The binder in this study covers a mostly helical surface of an HDIG domain-containing protein from Eubacteriales. The surface offers aromatic and aliphatic side chains to pack against, with polar and charged groups around them. Every verdict on binding, like every structure, comes from computation rather than measurement.

Target sequence: MHIVSRVKRQQSSVCCSSEGCDFLLADYIREYVKGECSNSPQGREFYENHLILVAHYGLKLAMETGADPEIVELAAYLHDFSFVMDEKDLNHHEARGVAIAEKLLRQFNYPPDRLEKVKRCILNHSSLIHASGGSPEEACLANADIMSLIARPDYWIRFSAIANQANGSSDWYYEQIAKSWPLLMASARAMVADKFDELKKKVPLAV

Starting binder, a 113-residue nanobody (VHH): QVQLVESGGGLVQPGRSLRLSCAASGYIRSSSMLAWYRQAPGKQRELVASIGSEGLTLYADSVKGRFTISRDNGKNTVYLQMNSLKPEDTAVYYCNVIIKGYWGQGTQVTVSS

Numbering runs sequentially along each chain and follows no antibody scheme. At the start, the binder's CDR1 lies along target Y32, G35, E36 and N39, its CDR2 meets target Y28 and E31, and its CDR3 reaches target K103, L104, Q107 and F108. Each candidate carries substitutions in the best binder so far, called the reference, and is compared with it.

## Candidate 1: L58F

The binder is changed by L58F, at a CDR2 leucine that packs against target Y28 and F108. What follows for predicted binding is severe impairment. No reliable pose emerges, so there are no new contacts to read. A rigid phenyl ring may be too bulky beside these two aromatics. The starting design remains the reference.

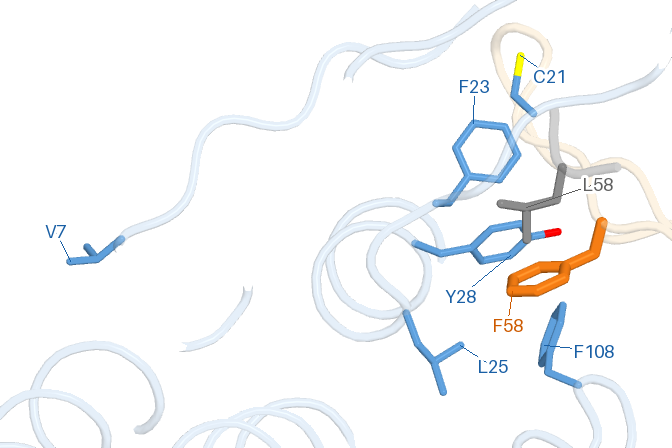
L58F near target L25, Y28 and F108, with the old side chain in gray, the new one in orange and target residues in blue. Here and below, any dashes link polar atoms that lie close in one sampled model; the description keeps to bonds found in a majority of the models.

## Candidate 2: K100Y

K100Y replaces a CDR3 lysine that only grazes target M85 and K103. The prediction reads as a probably neutral change. The tyrosine just brushes target K103, and the binder shifts, trading some contacts elsewhere. Neither side chain engages much, which may explain the tie. The reference stays.

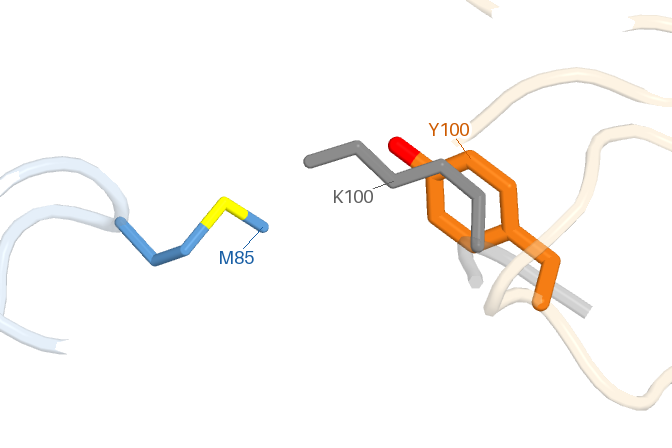
K100Y beside target M85.

## Candidate 3: L56Q

L56Q puts a polar amide in place of a CDR2 leucine resting on target Y28 and E31. Predicted binding is likely far worse than that of the reference. The complex cannot be modelled with confidence. Glutamine presumably makes a poorer cover for the tyrosine ring, and it is dropped.

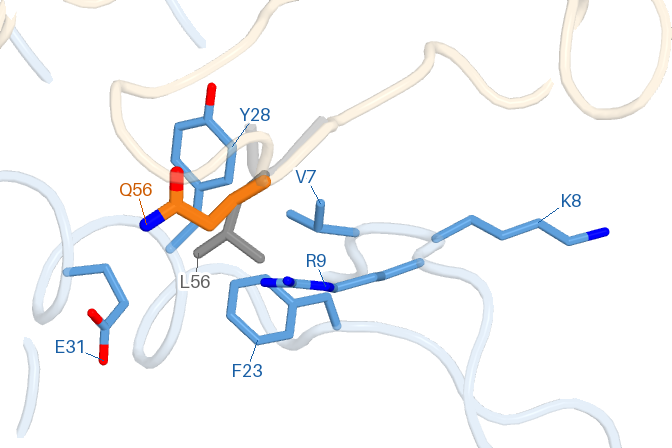
L56Q near target K8, Y28 and E31.

## Candidate 4: I99L and K100V

Both substitutions lie in CDR3. Binder I99 packs on target Y32 and L104, and its backbone hydrogen-bonds to target K103 and Q107; binder K100 is the peripheral lysine seen earlier. This variant's predicted binding outperforms the reference.

In a shifted pose, L99 keeps those contacts and adds packing on target I100 and K103, while V100 only skims target M85. Leucine's branch, farther from the backbone, may fill the space better, though neither substitution is tested alone. Both are carried forward.

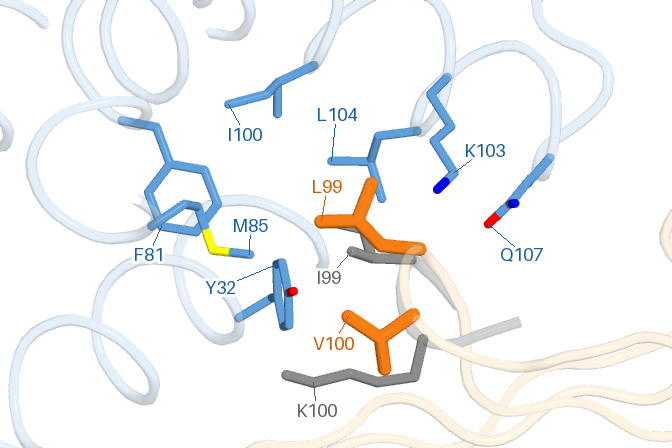
I99L and K100V among target Y32, M85, I100, K103 and L104.

## Candidate 5: M33I

Binder M33, in CDR1, sits against target Y28, Y32 and F108. When it comes to M33I, modelled binding gets better. The pose moves, but isoleucine has the same three partners, so the contacts do not explain the gain. A stiffer side chain may lose less freedom on binding. This becomes the reference.

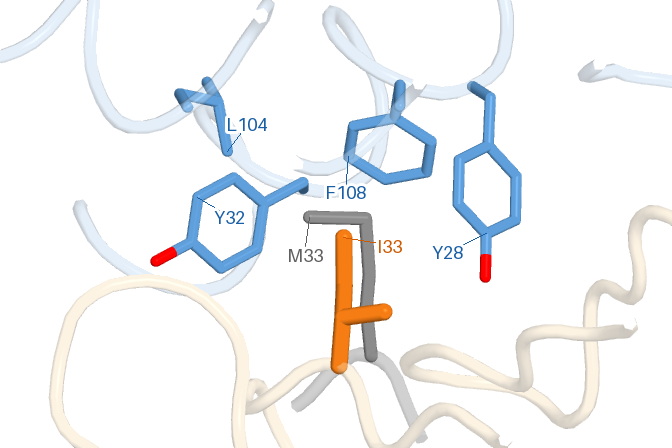
M33I with target Y28, Y32, L104 and F108.

## Candidate 6: S31P and T57G

S31P removes a CDR1 serine that packs on target G35 and E36 and hydrogen-bonds to target E36 and N39. T57G removes a CDR2 threonine that scarcely reaches target Y28. Following these substitutions, predicted binding is greatly reduced, with no dependable pose. Proline has neither a hydroxyl nor a backbone NH, and glycine may loosen CDR2. Either could be responsible, and neither is kept.

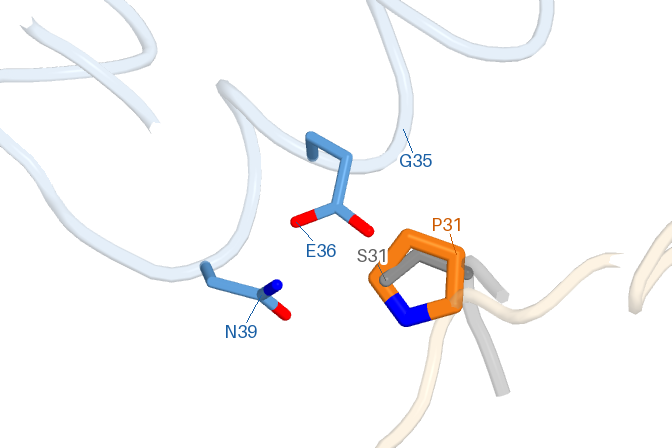
S31P beside target G35, E36 and N39.

## Candidate 7: S50D and G52I

The binder is changed by S50D and G52I, at two small CDR2 residues that both hydrogen-bond to target Y28. The predicted consequence is heavy impairment, and no convincing pose is found. Burying a charge could be costly, as could forcing a branched side chain into glycine's place, but the effects cannot be separated. The reference stands.

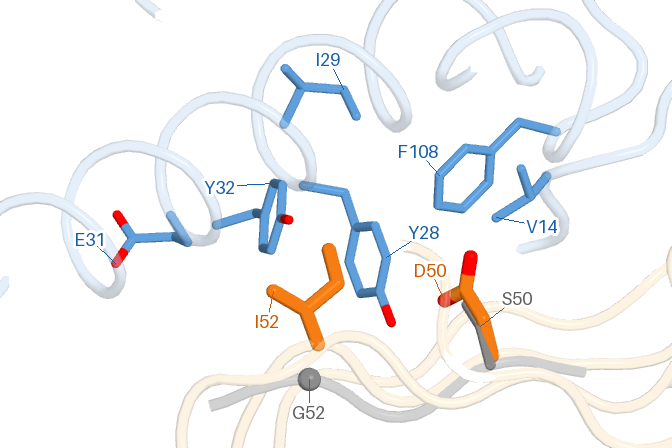
S50D and G52I, with the variant laid onto the earlier design's pose, near target Y28, E31, Y32 and F108.

## Candidate 8: S50N and L99N

S50N alters the serine bonded to target Y28, and L99N replaces the leucine packed on target Y32, K103 and L104. By prediction, this is probably a much worse binder. Its placement on the target is uncertain. Putting an amide in the leucine's largely nonpolar surroundings is a plausible cause, although the pair does not isolate it. Both are discarded.

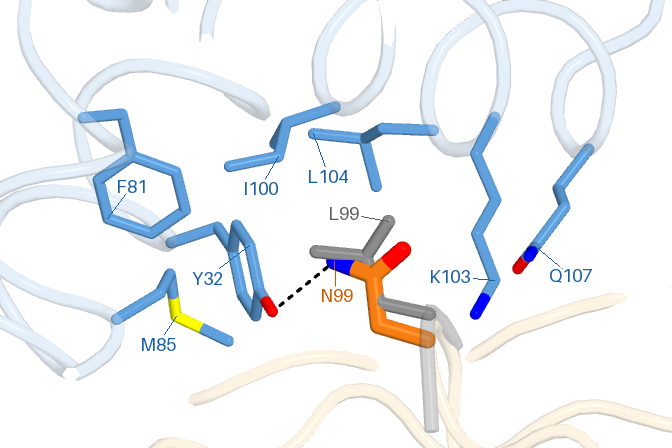
L99N among target Y32, I100, K103 and L104.

## Candidate 9: L58F

L58F is tried on the current reference, where binder L58 packs on target V14 and Y28. Computed binding is likely far weaker than the reference's. F58 reaches target Y28 and F108, but the pose shifts: binder I33 loses target F108, and binder Y37 exchanges its hydrogen bond to the backbone of target Q107 for one to the side chain. The ring seems to fit at its neighbours' expense, and leucine stays.

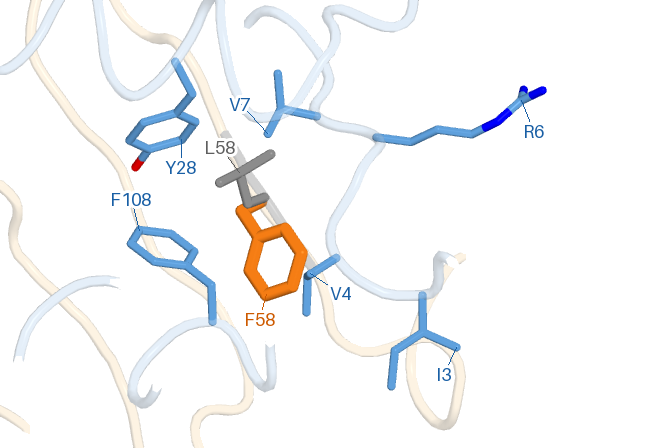
L58F, with the old binder laid onto the new pose, near target V7, Y28 and F108.

## Candidate 10: S31G

S31G strips away the side chain of the serine that hydrogen-bonds to target E36 and N39. The variant's predicted binding falls far short of the reference. Glycine makes only glancing contact with target Y32 and E36, and binder I33 and L99 each lose a packing partner. The serine probably anchors CDR1, and it is retained.

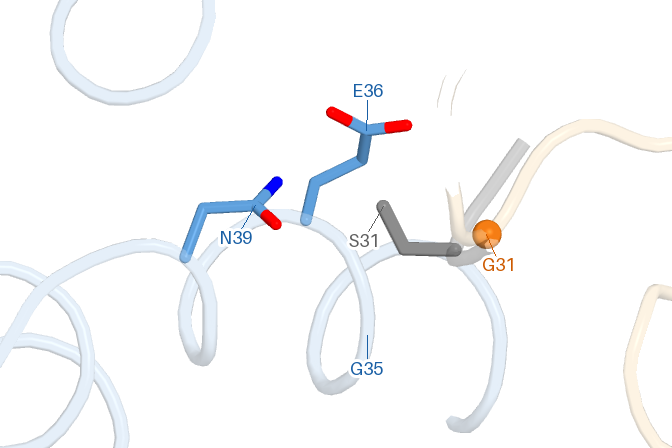
S31G beside target G35, E36 and N39.

## Candidate 11: T57N and L58F

Binder T57 lies just within reach of target Y28, and binder L58 packs on target V14 and Y28. With T57N and L58F, expected binding gets much worse. In a shifted pose, N57 meets target C16, while F58 packs on target V14 and F108 and forms a backbone hydrogen bond with target C15. The losses of candidate 9 recur, and binder E54 approaches the like-charged target E31. The new contacts apparently cannot compensate, so the reference holds.

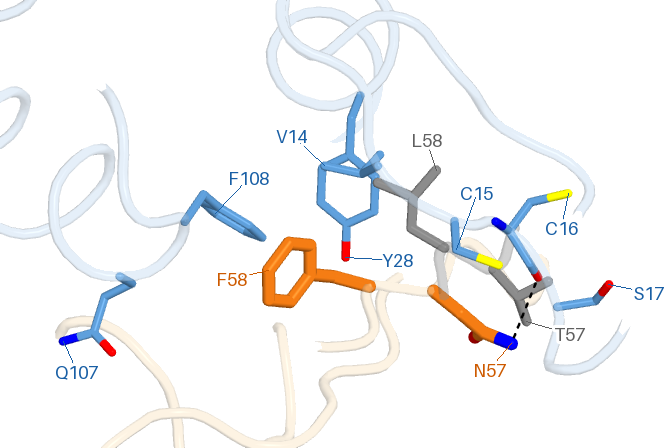
T57N and L58F near target V14, C15, C16, Y28 and F108.

## Candidate 12: S32R

S32R lengthens a CDR1 serine that hardly contacts target Y32 and E36. Following this substitution, predicted binding is enhanced. The pose adjusts, and the arginine packs on target E36 and forms salt bridges with both target E36 and D89. A long, positive side chain seems well suited to two carboxylates that serine cannot span. R32 joins the reference.

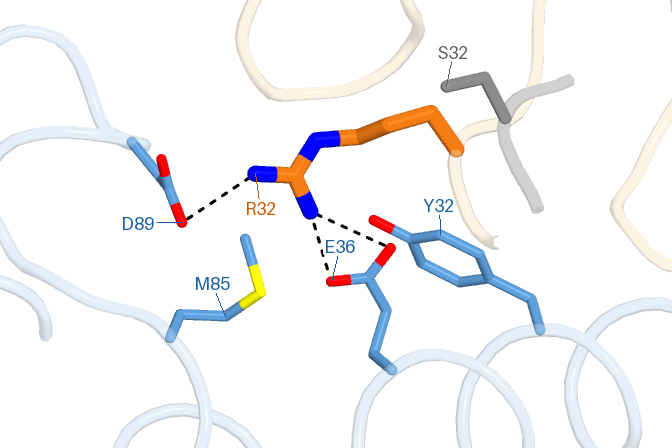
S32R with target Y32, E36, M85 and D89.

## Candidate 13: L58F

The R32-bearing binder is changed by L58F, where leucine packs on target Y28 and F108. What follows in the prediction is a large impairment. F58 keeps both partners and adds target V14, yet binder I33 loses target F108, binder Y37 loses the backbone of target Q107, and binder L99 loses target I100. Local gains again seem outweighed by disruption elsewhere. The reference is unchanged.

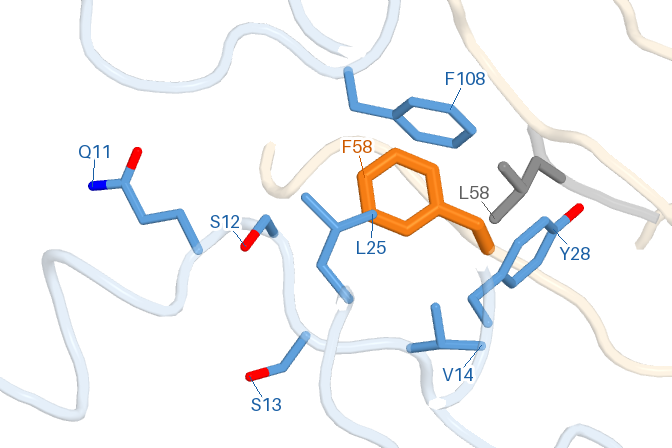
L58F near target V14, L25, Y28 and F108.

## Candidate 14: S50N and L58F

S50N and L58F together alter the serine hydrogen-bonded to target Y28 and the leucine packed on target Y28 and F108. The predicted effect on binding is probably neutral.

The pose shifts, and F58 packs on target V14 and F108. N50 keeps the bond to target Y28, packs on target F108 and hydrogen-bonds to the backbone of target Q107, taking over the contacts that binder I33 and Y37 lose. Since candidate 13 differs only at position 50, asparagine appears to offset the cost of phenylalanine. A tie leaves the reference in place.

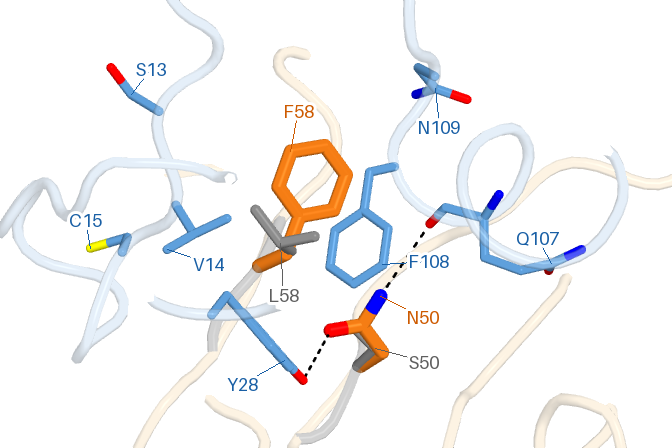
S50N and L58F, with the old binder laid onto the new pose, near target V14, Y28, Q107 and F108.

## Candidate 15: L56Q and L58F

L56Q and L58F replace two CDR2 leucines. Binder L56 packs on target K8, Y28 and E31, with a backbone hydrogen bond to that tyrosine, and binder L58 packs on target Y28 and F108. Modelled binding is likely much poorer than the reference's. In the displaced pose, Q56 keeps only its packing on target Y28, and F58 lies on target C16 and F108. Each substitution has already fared badly alone, so both may contribute. Neither is kept.

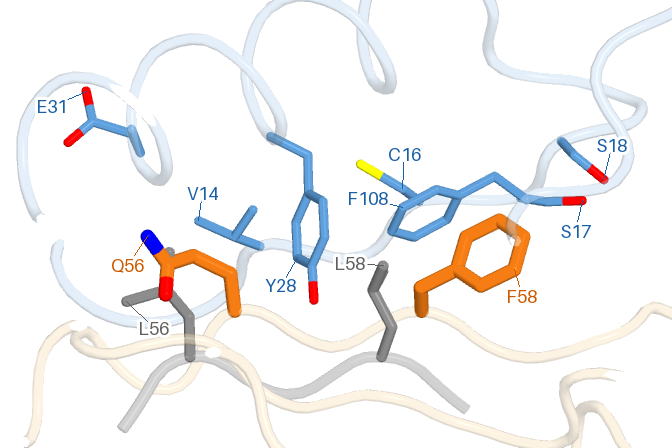
L56Q and L58F near target C16, Y28, E31 and F108.

## Candidate 16: I33M

I33M restores the original methionine where isoleucine packs on target Y28, Y32 and F108. This variant's predicted binding underperforms the reference by a wide margin. The pose shifts while the three partners stay the same, so contacts again offer little explanation. The result agrees with candidate 5, suggesting that isoleucine's shape or stiffness matters.

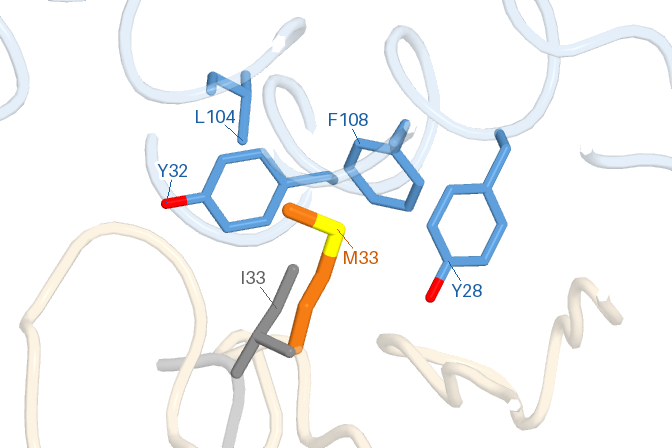
I33M with target Y28, Y32, L104 and F108.

## What the target asks of a binder

The best design overall is candidate 12, carrying S32R, M33I, I99L and K100V. Its modelled interface is confident, and it is predicted to bind far better than the starting design.

Final sequence: QVQLVESGGGLVQPGRSLRLSCAASGYIRSSRILAWYRQAPGKQRELVASIGSEGLTLYADSVKGRFTISRDNGKNTVYLQMNSLKPEDTAVYYCNVILVGYWGQGTQVTVSS

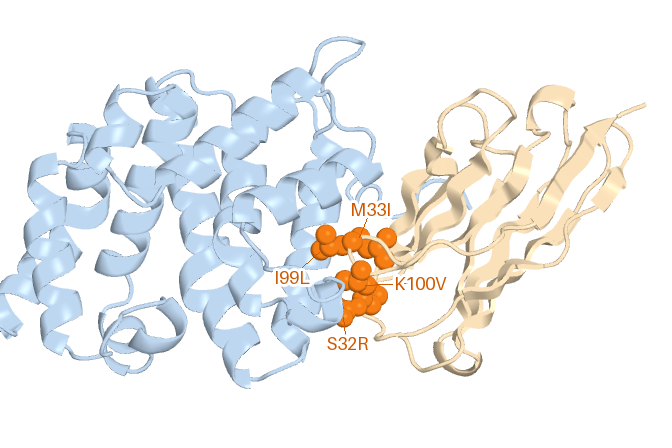
The whole final complex, with the target in pale blue, the binder in pale orange and side chains that differ from the start as orange spheres.

The predictions favor aliphatic side chains against the target's aromatics, Y28, Y32 and F108: isoleucine at binder position 33 and leucines at 56 and 58. Small binder residues S50 and G52 supply hydrogen bonds to target Y28. In CDR3, they favor leucine at 99 against target L90, I100, K103 and L104, though it is only tested as a gain alongside V100. At the polar edge, they favor binder S31 for hydrogen bonds to target E36 and N39, and binder R32 joining R29 in salt bridges to target E36 and D89.

They disfavor methionine at binder position 33, glycine at 31, glutamine at 56 and phenylalanine at 58, which only breaks even when paired with N50. The pairs S31P with T57G, S50D with G52I, and S50N with L99N are also best avoided, though their individual effects remain unresolved.